# Designing a minibinder against a Haloferacales cupin domain

The target is a cupin domain-containing protein from Haloferacales.

Target sequence: MSDTGDPEAVVKRADAVASEPVDAAEGLSKAVLLDESDGAPNFAMRRFELAAGAEVPRHTNAVEHEQYVLSGEYVVGIGDEEHRVSPGDALLIPAGVEHWYRNAGDEPGAFICAVPNGDDTIELVE

Starting binder sequence: QNYNYSFNEGRELYERVRKKAPHSEAKIVLAILEDLRRKKGGLLSKEQREELEAMIKRVQMKVDLAGM

Predicted structure:
């Protein structure tokens, strides 16, 4: 194959990408599904899981998040609003907007999150 | 990396990233604070060790919230 640098298709099977605990947020885990290292130049696709009772503190990011809920029901705070989300819902969290997550239910929640590539800027709010 | 920061220098670096920081900068400060804990933690007072652990936890949270 002489086409070094040409785009190549990537298919990762469902069980091929391990979720890793996110050390600073109890009950949160992350799996990087596709990103720049796979040849995706514009954004990264991640899967997050929120265990029952998990909370992610209020913060901002310099990049927008596009999300799709895979399972469970949980609450996402976005700016001054709270949104109870369920499987099949899609969310846009705009860049710079405060947000947080809470899974007060008895079952895990999970979502896909796509973010643009590049350095992010994070502010913890409190 | 061969870091050699004092506790007070580590705290100054923490203050620069405490509120708002690029992910790349937060990762560097985290590495510096972790190195300080590893190399000098036994020389710190109880109060300094507790403050260092709190700073590491907060910066770690910031690093983990990148793109989240």
């Amino acid at each position: 194959m002489s086409d070094t640098g040409d785009p190549e298709a990537v298919v990762k099977r469902a069980d091929a990408v391990a979720s890793e605990p996110v050390d600073a947020a109890e009950g949160l885990s992350k799996a990087v599904l596709l990103d720049e290292s796979d040849g995706a130049p514009n954004f990264a696709m991640r899967r997050f899981e929120l265990a029952a009772g998990a909370e992610v503190p209020r913060h901002t990011n310099a990049v927008e998040h596009e999300q799709y809920v895979l399972s469970g029901e949980y609450v996402v705070g976005i700016g001054d609003e709270e949104h109870r989300v369920s499987p099949g819902d899609a969310l846009l969290i705009p860049a710079g907007v405060e947000h947080w997550y809470r899974n007060a239910g008895d079952e895990p929640g999970a979502f896909i999150c796509a973010v643009p590539n590049g350095d992010d800027t994070i502010e913890l709010v409190e | 990396q061969n870091y050699n920061y004092s506790f007070n220098e580590g705290r100054e670096l923490y203050e620069r990233v405490r509120k708002k920081a690029p992910h790349s900068e937060a990762k560097i400060v985290l590495a510096i604070l972790e190195d300080l804990r590893r190399k000098k933690g036994g020389l710190l007072s109880k109060e300094q060790r507790e403050e260092l652990e709190a700073m590491i936890k907060r910066v770690q949270m910031k690093v983990d919230l990148a793109g989240m």

All structures here are computed models of the complex, and the binding outcomes are predicted from them, not measured.

## The third helix and C-terminal tail

The first design, K62R+L65R, has weaker predicted binding than the starting binder, which remains the current lead. Originally, the binder's third helix sets K62 against target I122, hydrogen bonding to its backbone, and L65 against target H59. The new complex cannot be modeled reliably, so a poor fit for arginine is only an inference.

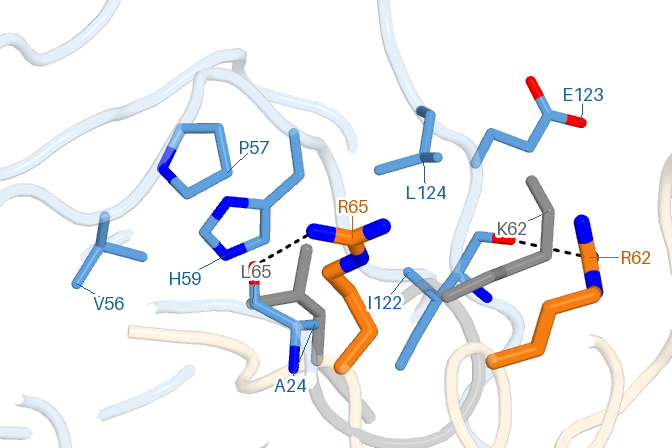
Binder L65R and K62R near target H59, I122 and L124, with old side chains gray, new ones orange and target residues blue. Dashes in these pictures mark polar contacts in a single prediction; only those that persist from model to model count as bonds in the text.

P22S+M68I leaves predicted binding about the same and is not kept. In the binder's short strand, S22 gains a hydrogen bond to target D119. At the C-terminus, M68 lies among target L28, F48, V56 and Y101; isoleucine retains F48 and Y101, and its backbone bonds to target H59, H65 and H99 instead of H99 and Y101. Gains and losses may cancel.

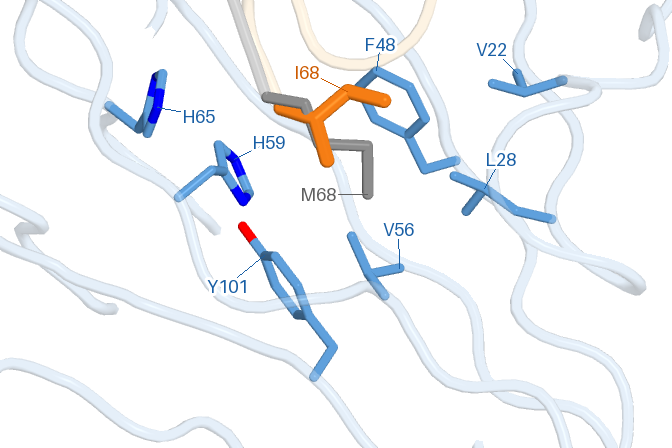
Binder M68I among target L28, F48, V56 and Y101.

With N8D+M68I, the predicted effect is neutral, and the current lead stands. Binder position 8, in the first helix, has no lasting contact with the target. I68 bonds to the same histidines, this time resting on target L28 and F48, which suggests that the pocket accepts either aliphatic side chain.

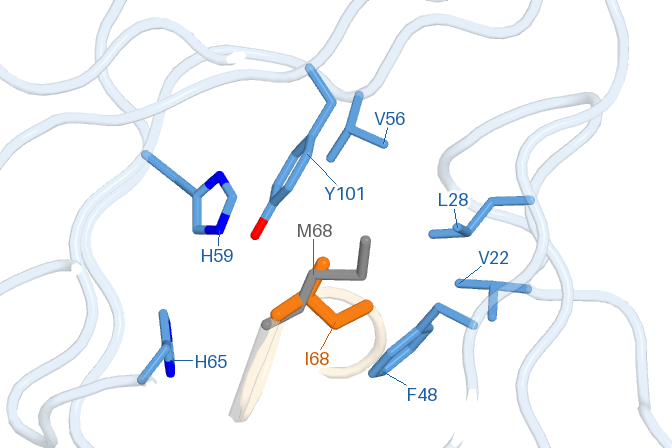
Binder M68I with target L28, F48, H59 and H65.

D64Y+L65Y is expected to hurt binding. Binder D64 touches target V22 and hydrogen bonds to the backbone of target D23 and A24, a job well suited to a short carboxylate. Adjacent tyrosines may crowd this face of the helix, but the model is too uncertain to show it.

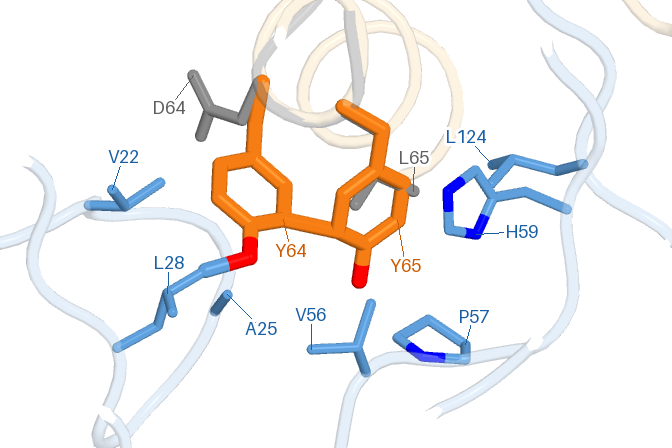
Binder D64Y and L65Y near target V22, V56, P57 and H59.

For A21E+A66L, the predicted effect is negative. Both binder alanines meet target I122: A21 through backbone pairing, A66 through packing from the tail. Larger residues may not fit, though without a dependable placement of the binder neither replacement can be singled out.

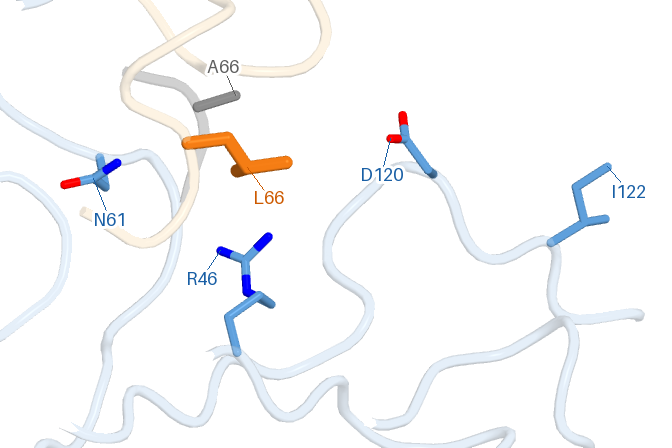
Binder A66L beside target R46, N61, D120 and I122.

K19L+R58K+D64R is predicted to diminish binding. In the current lead, K19 only grazes target residues 122 to 124, and R58 leans on target L124. No trustworthy complex emerges, but D64R is a plausible culprit because arginine cannot accept backbone hydrogen bonds as aspartate does.

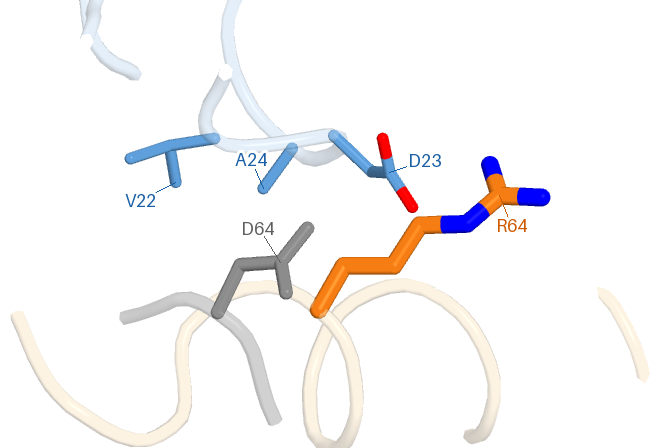
Binder D64R beside target V22, D23 and A24.

The design K19E+M61D+L65M is inferior by the score, and its binding geometry is unresolved. Binder M61 ordinarily covers target A24, P57 and L124. Burying aspartate against that nonpolar patch should be costly, although the other replacements may contribute.

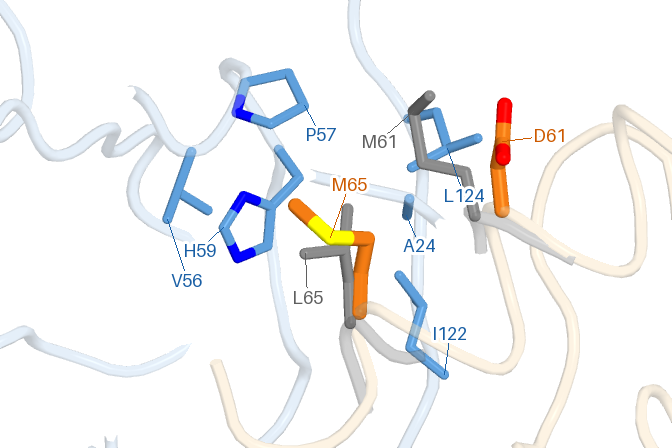
Binder M61D and L65M near target A24, P57, H59 and L124.

Predicted binding is weaker with K20V+L65W+M68S. These replacements shorten the side chain lying along target T121 and E123, enlarge the one at target H59, and remove the methionine from the pocket. Serine probably fills that pocket poorly, but the new contacts cannot be read with confidence.

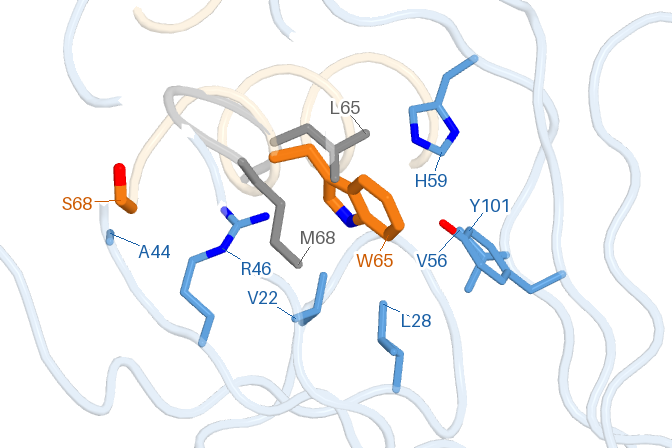
Binder M68S and L65W near target L28, V56, H59 and Y101, with the old binder laid onto the new pose.

## The acidic loop and neighboring strand

S24R+K62M gives much stronger predicted binding and becomes the current lead. In the binder's second helix, R24 keeps the backbone hydrogen bond to target D119 and trades serine's side-chain bond for a salt bridge and packing. M62 gives up lysine's hydrogen bond but covers target I122 and L124, which binder L65 now reaches too. Charge pairing and a better hydrophobic match could both contribute; this design does not separate them.

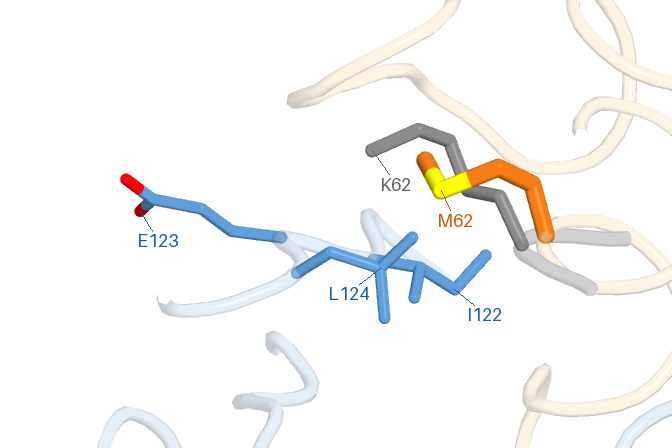
Binder K62M against target I122, E123 and L124.

## The pocket and its rim

Made on this new lead, R18Y+K20R+M68Y is predicted to diminish binding sharply. Binder position 18 still only brushes target L124, while R20 adds a salt bridge to target E123. Y68 touches target V22, L28 and F48 but loses V56 and Y101. The rigid ring may suit the pocket poorly enough to outweigh the added charge pair.

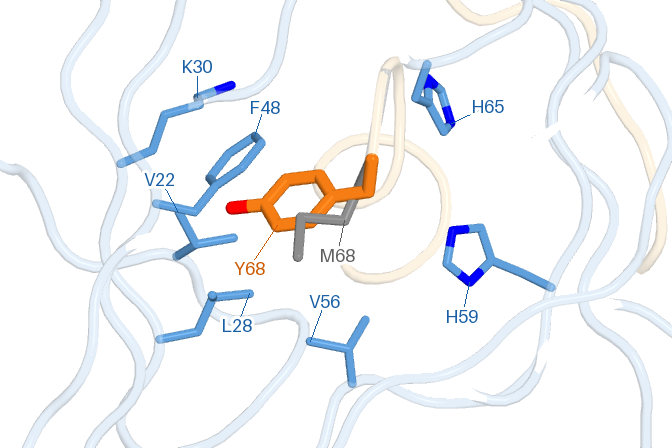
Binder M68Y among target V22, L28, F48 and H65.

L65Y+G67I has a strongly negative predicted effect. Binder L65 spans target A24, H59, I122 and L124, with a backbone bond to target N61; tyrosine abandons all of these for target A25, L28, V56 and P57. Binder I67 keeps glycine's backbone bond to target R46 but loses the one to D120. The added bulk appears to displace the helix end and tail.

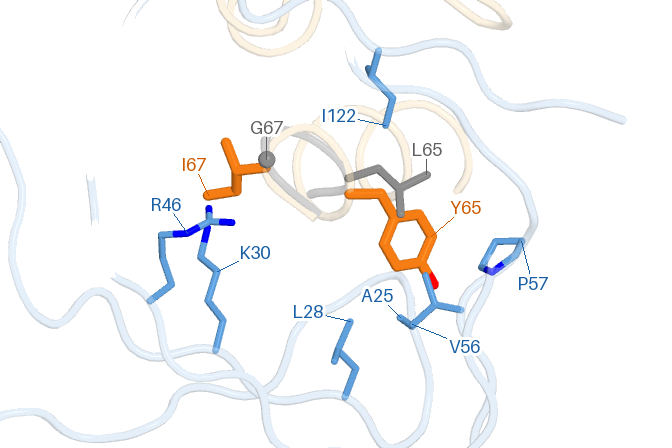
Binder L65Y and G67I near target L28, R46, V56 and P57.

R18L+D64E is far inferior by the score. Binder position 18 remains peripheral, and E64 preserves the bonds to the backbone of target D23 and A24, losing only the packing against A24. Glutamate's extra length may strain the fit, but the contacts do not explain so large a drop.

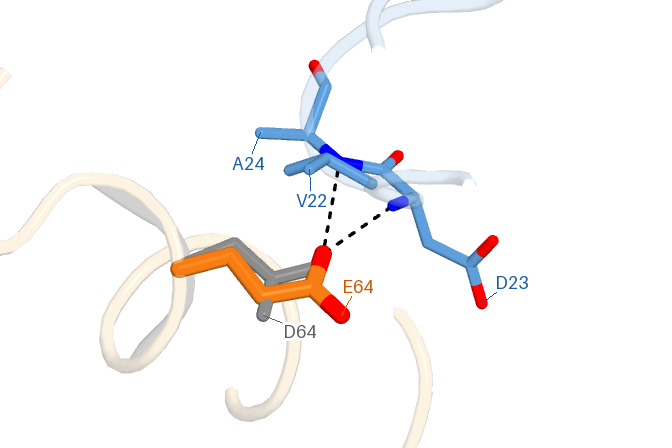
Binder D64E against target V22, D23 and A24.

## The paired strands and tail

A21M+R24H is expected to hurt binding considerably. Binder M21 still pairs with the backbone of target I122. H24 hydrogen bonds to target D119 without arginine's salt bridge, and binder L65 loses target L124, although binder R18 gains a salt bridge to target E126. The lost charge pair, the bulk at position 21, or both could be responsible.

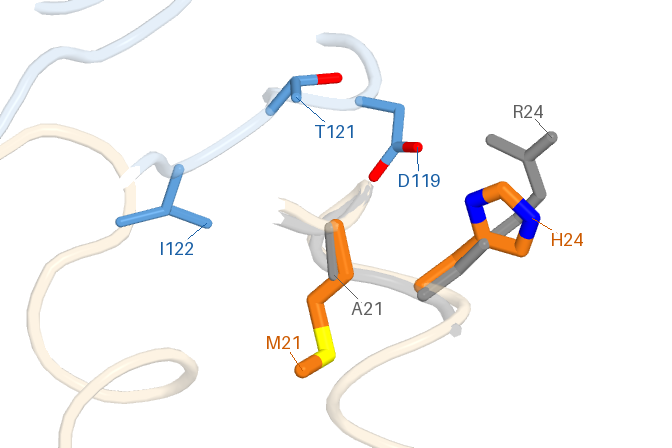
Binder A21M and R24H near target D119, T121 and I122.

Predicted binding is essentially unchanged by K19Q+K20R+R24K, so the current lead stays. Binder K24 hardly reaches target D119, but R20 forms a salt bridge with target E123, and Q19 adds a side-chain bond to the backbone of target L124. These gains may offset the loss, or the D119 salt bridge may simply be dispensable.

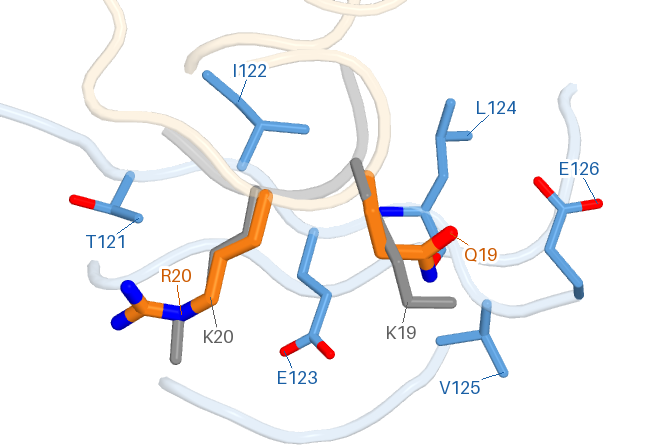
Binder K19Q and K20R along target T121 through E126.

P22S+A66S+M68I is predicted to boost binding, and all three replacements join the current lead. Binder S22 makes only glancing contact, whereas S66 stays against target I122 and adds a hydrogen bond to target D120. I68 meets target L28, F48, Y101 and F111, its backbone bonding to H59, H65 and H99. Since P22S+M68I is neutral on the starting binder, S66 is the likeliest contributor, though the background has also changed.

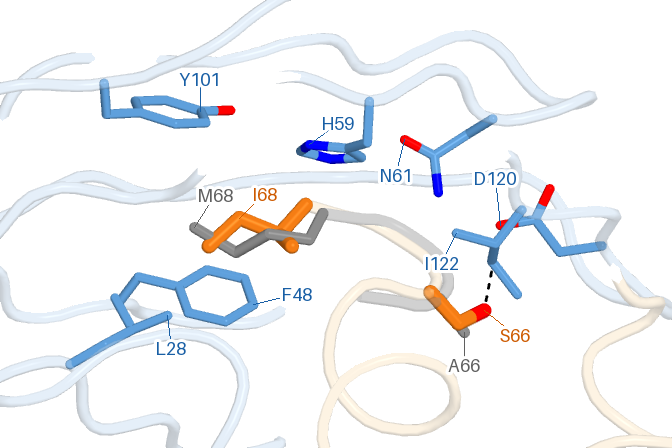
Binder M68I and A66S with target L28, F48, Y101, D120 and I122.

Against that lead, K19G+M62L+S66T shows much weaker predicted binding. Binder G19 keeps its backbone pairing with target L124, and L62 touches target I122 and L124. T66 rests against target D120 but loses serine's hydrogen bond and its I122 contact, while binder H23 and R24 lose backbone bonds to target D119. Threonine's extra methyl may disturb this loop, and glycine may loosen the approach to the binder's strand.

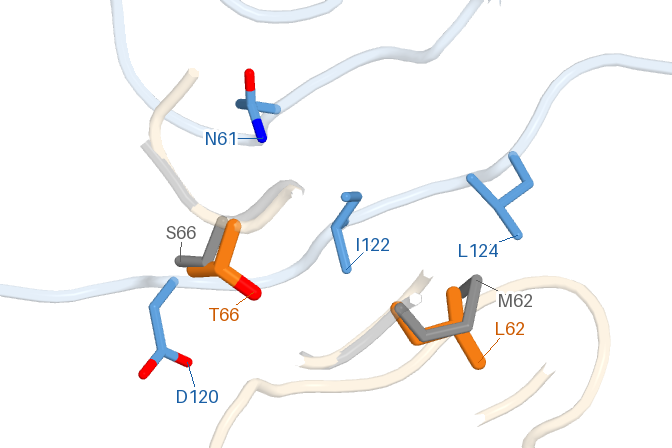
Binder S66T and M62L near target N61, D120, I122 and L124.

The predicted effect of M62T+L65N+I68F is strongly negative, and the binder finds no well-defined position. The replacements make the side chains covering target I122 more polar and put a ring where isoleucine sits in the pocket. Lost hydrophobic packing and crowding are both reasonable guesses.

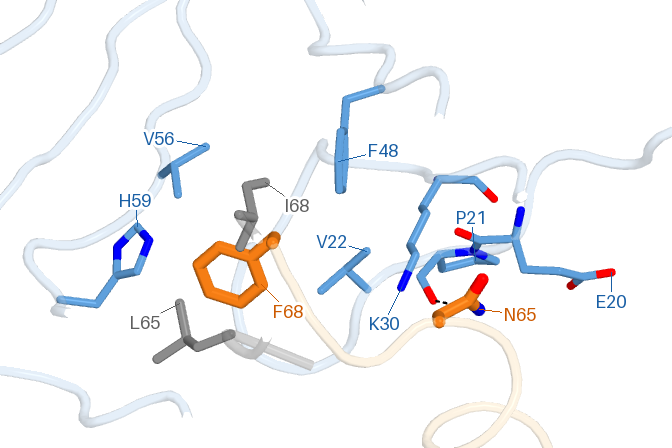
Binder I68F and L65N near target V22, F48, V56 and H59.

## The edge of the interface

A31E+Q60R ranks about level with the current lead and is not adopted. Binder position 31, in the second helix, makes no sustained target contact. R60, in the third, adds a salt bridge to target D23, which glutamine already touches, while binder I68 loses target F111. A charge pair at the edge may gain little over contact with water.

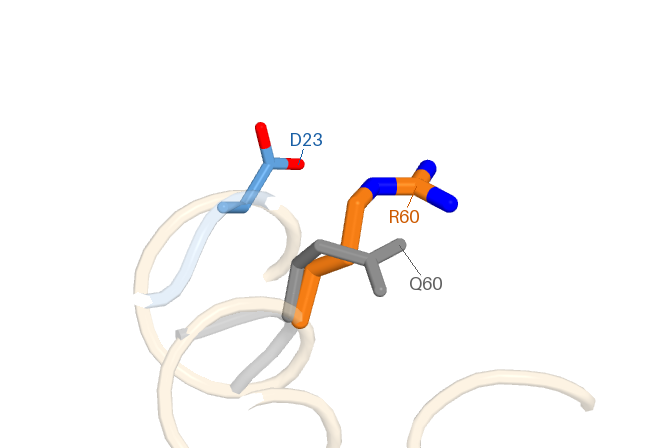
Binder Q60R beside target D23.

L36F+R38E+Q60R is expected neither to help nor to hurt, and is also left behind. Binder positions 36 and 38 do not engage the target before or after. The salt bridge from R60 to target D23 recurs, again without evident benefit.

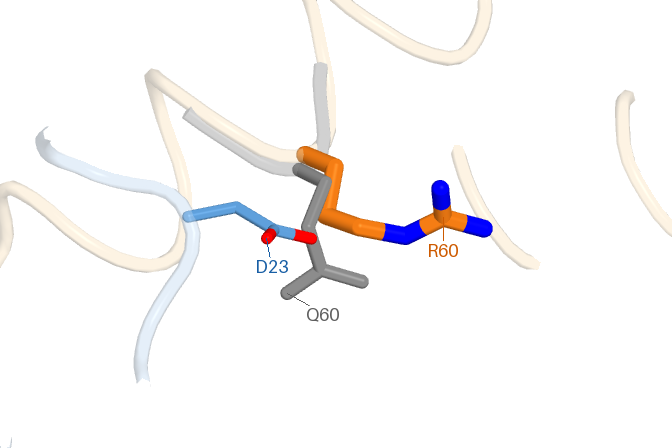
Target D23 with the binder replacement Q60R.

## What the target wants from a binder

The best design overall is P22S+S24R+K62M+A66S+M68I, with a confidently modeled interface and much stronger predicted binding than the start.

Final binder sequence: QNYNYSFNEGRELYERVRKKASHREAKIVLAILEDLRRKKGGLLSKEQREELEAMIKRVQMMVDLSGI

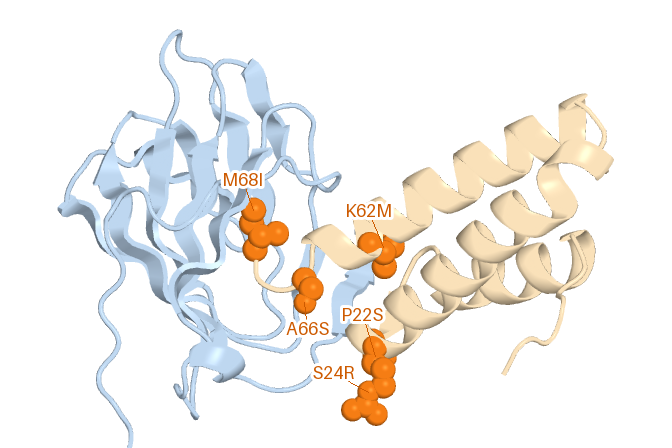
The whole final complex, with the target pale blue, the binder pale orange and side chains that differ from the start as orange spheres.

The predictions favor a compact binder tail ending in an aliphatic residue. Isoleucine or methionine at position 68 suits the pocket lined by target L28, F48 and Y101, while its backbone satisfies nearby polar groups. Glycine at 67 and serine at 66 connect the tail to target R46 and D120. Designs with an aromatic residue or serine at 68, or bulkier residues at 66 or 67, all fare worse, though always alongside other replacements.

On the binder's third helix, the models favor M61, M62 and L65 as a hydrophobic face over target A24, P57, I122 and L124, with the short D64 bonding to the target backbone around D23. Every design that replaces D64 or L65 has weaker predicted binding, so both are best retained, and polar replacements on the hydrophobic face are best avoided.

Binder residues 19 to 24 follow target D119 to L124 largely through backbone hydrogen bonds. Here the predictions favor alanine at 21 and a positive side chain at 24, with some latitude at 19, 20 and 22. Added salt bridges to target D23 or E123, and changes away from the interface, bring no net predicted gain in the combinations tried.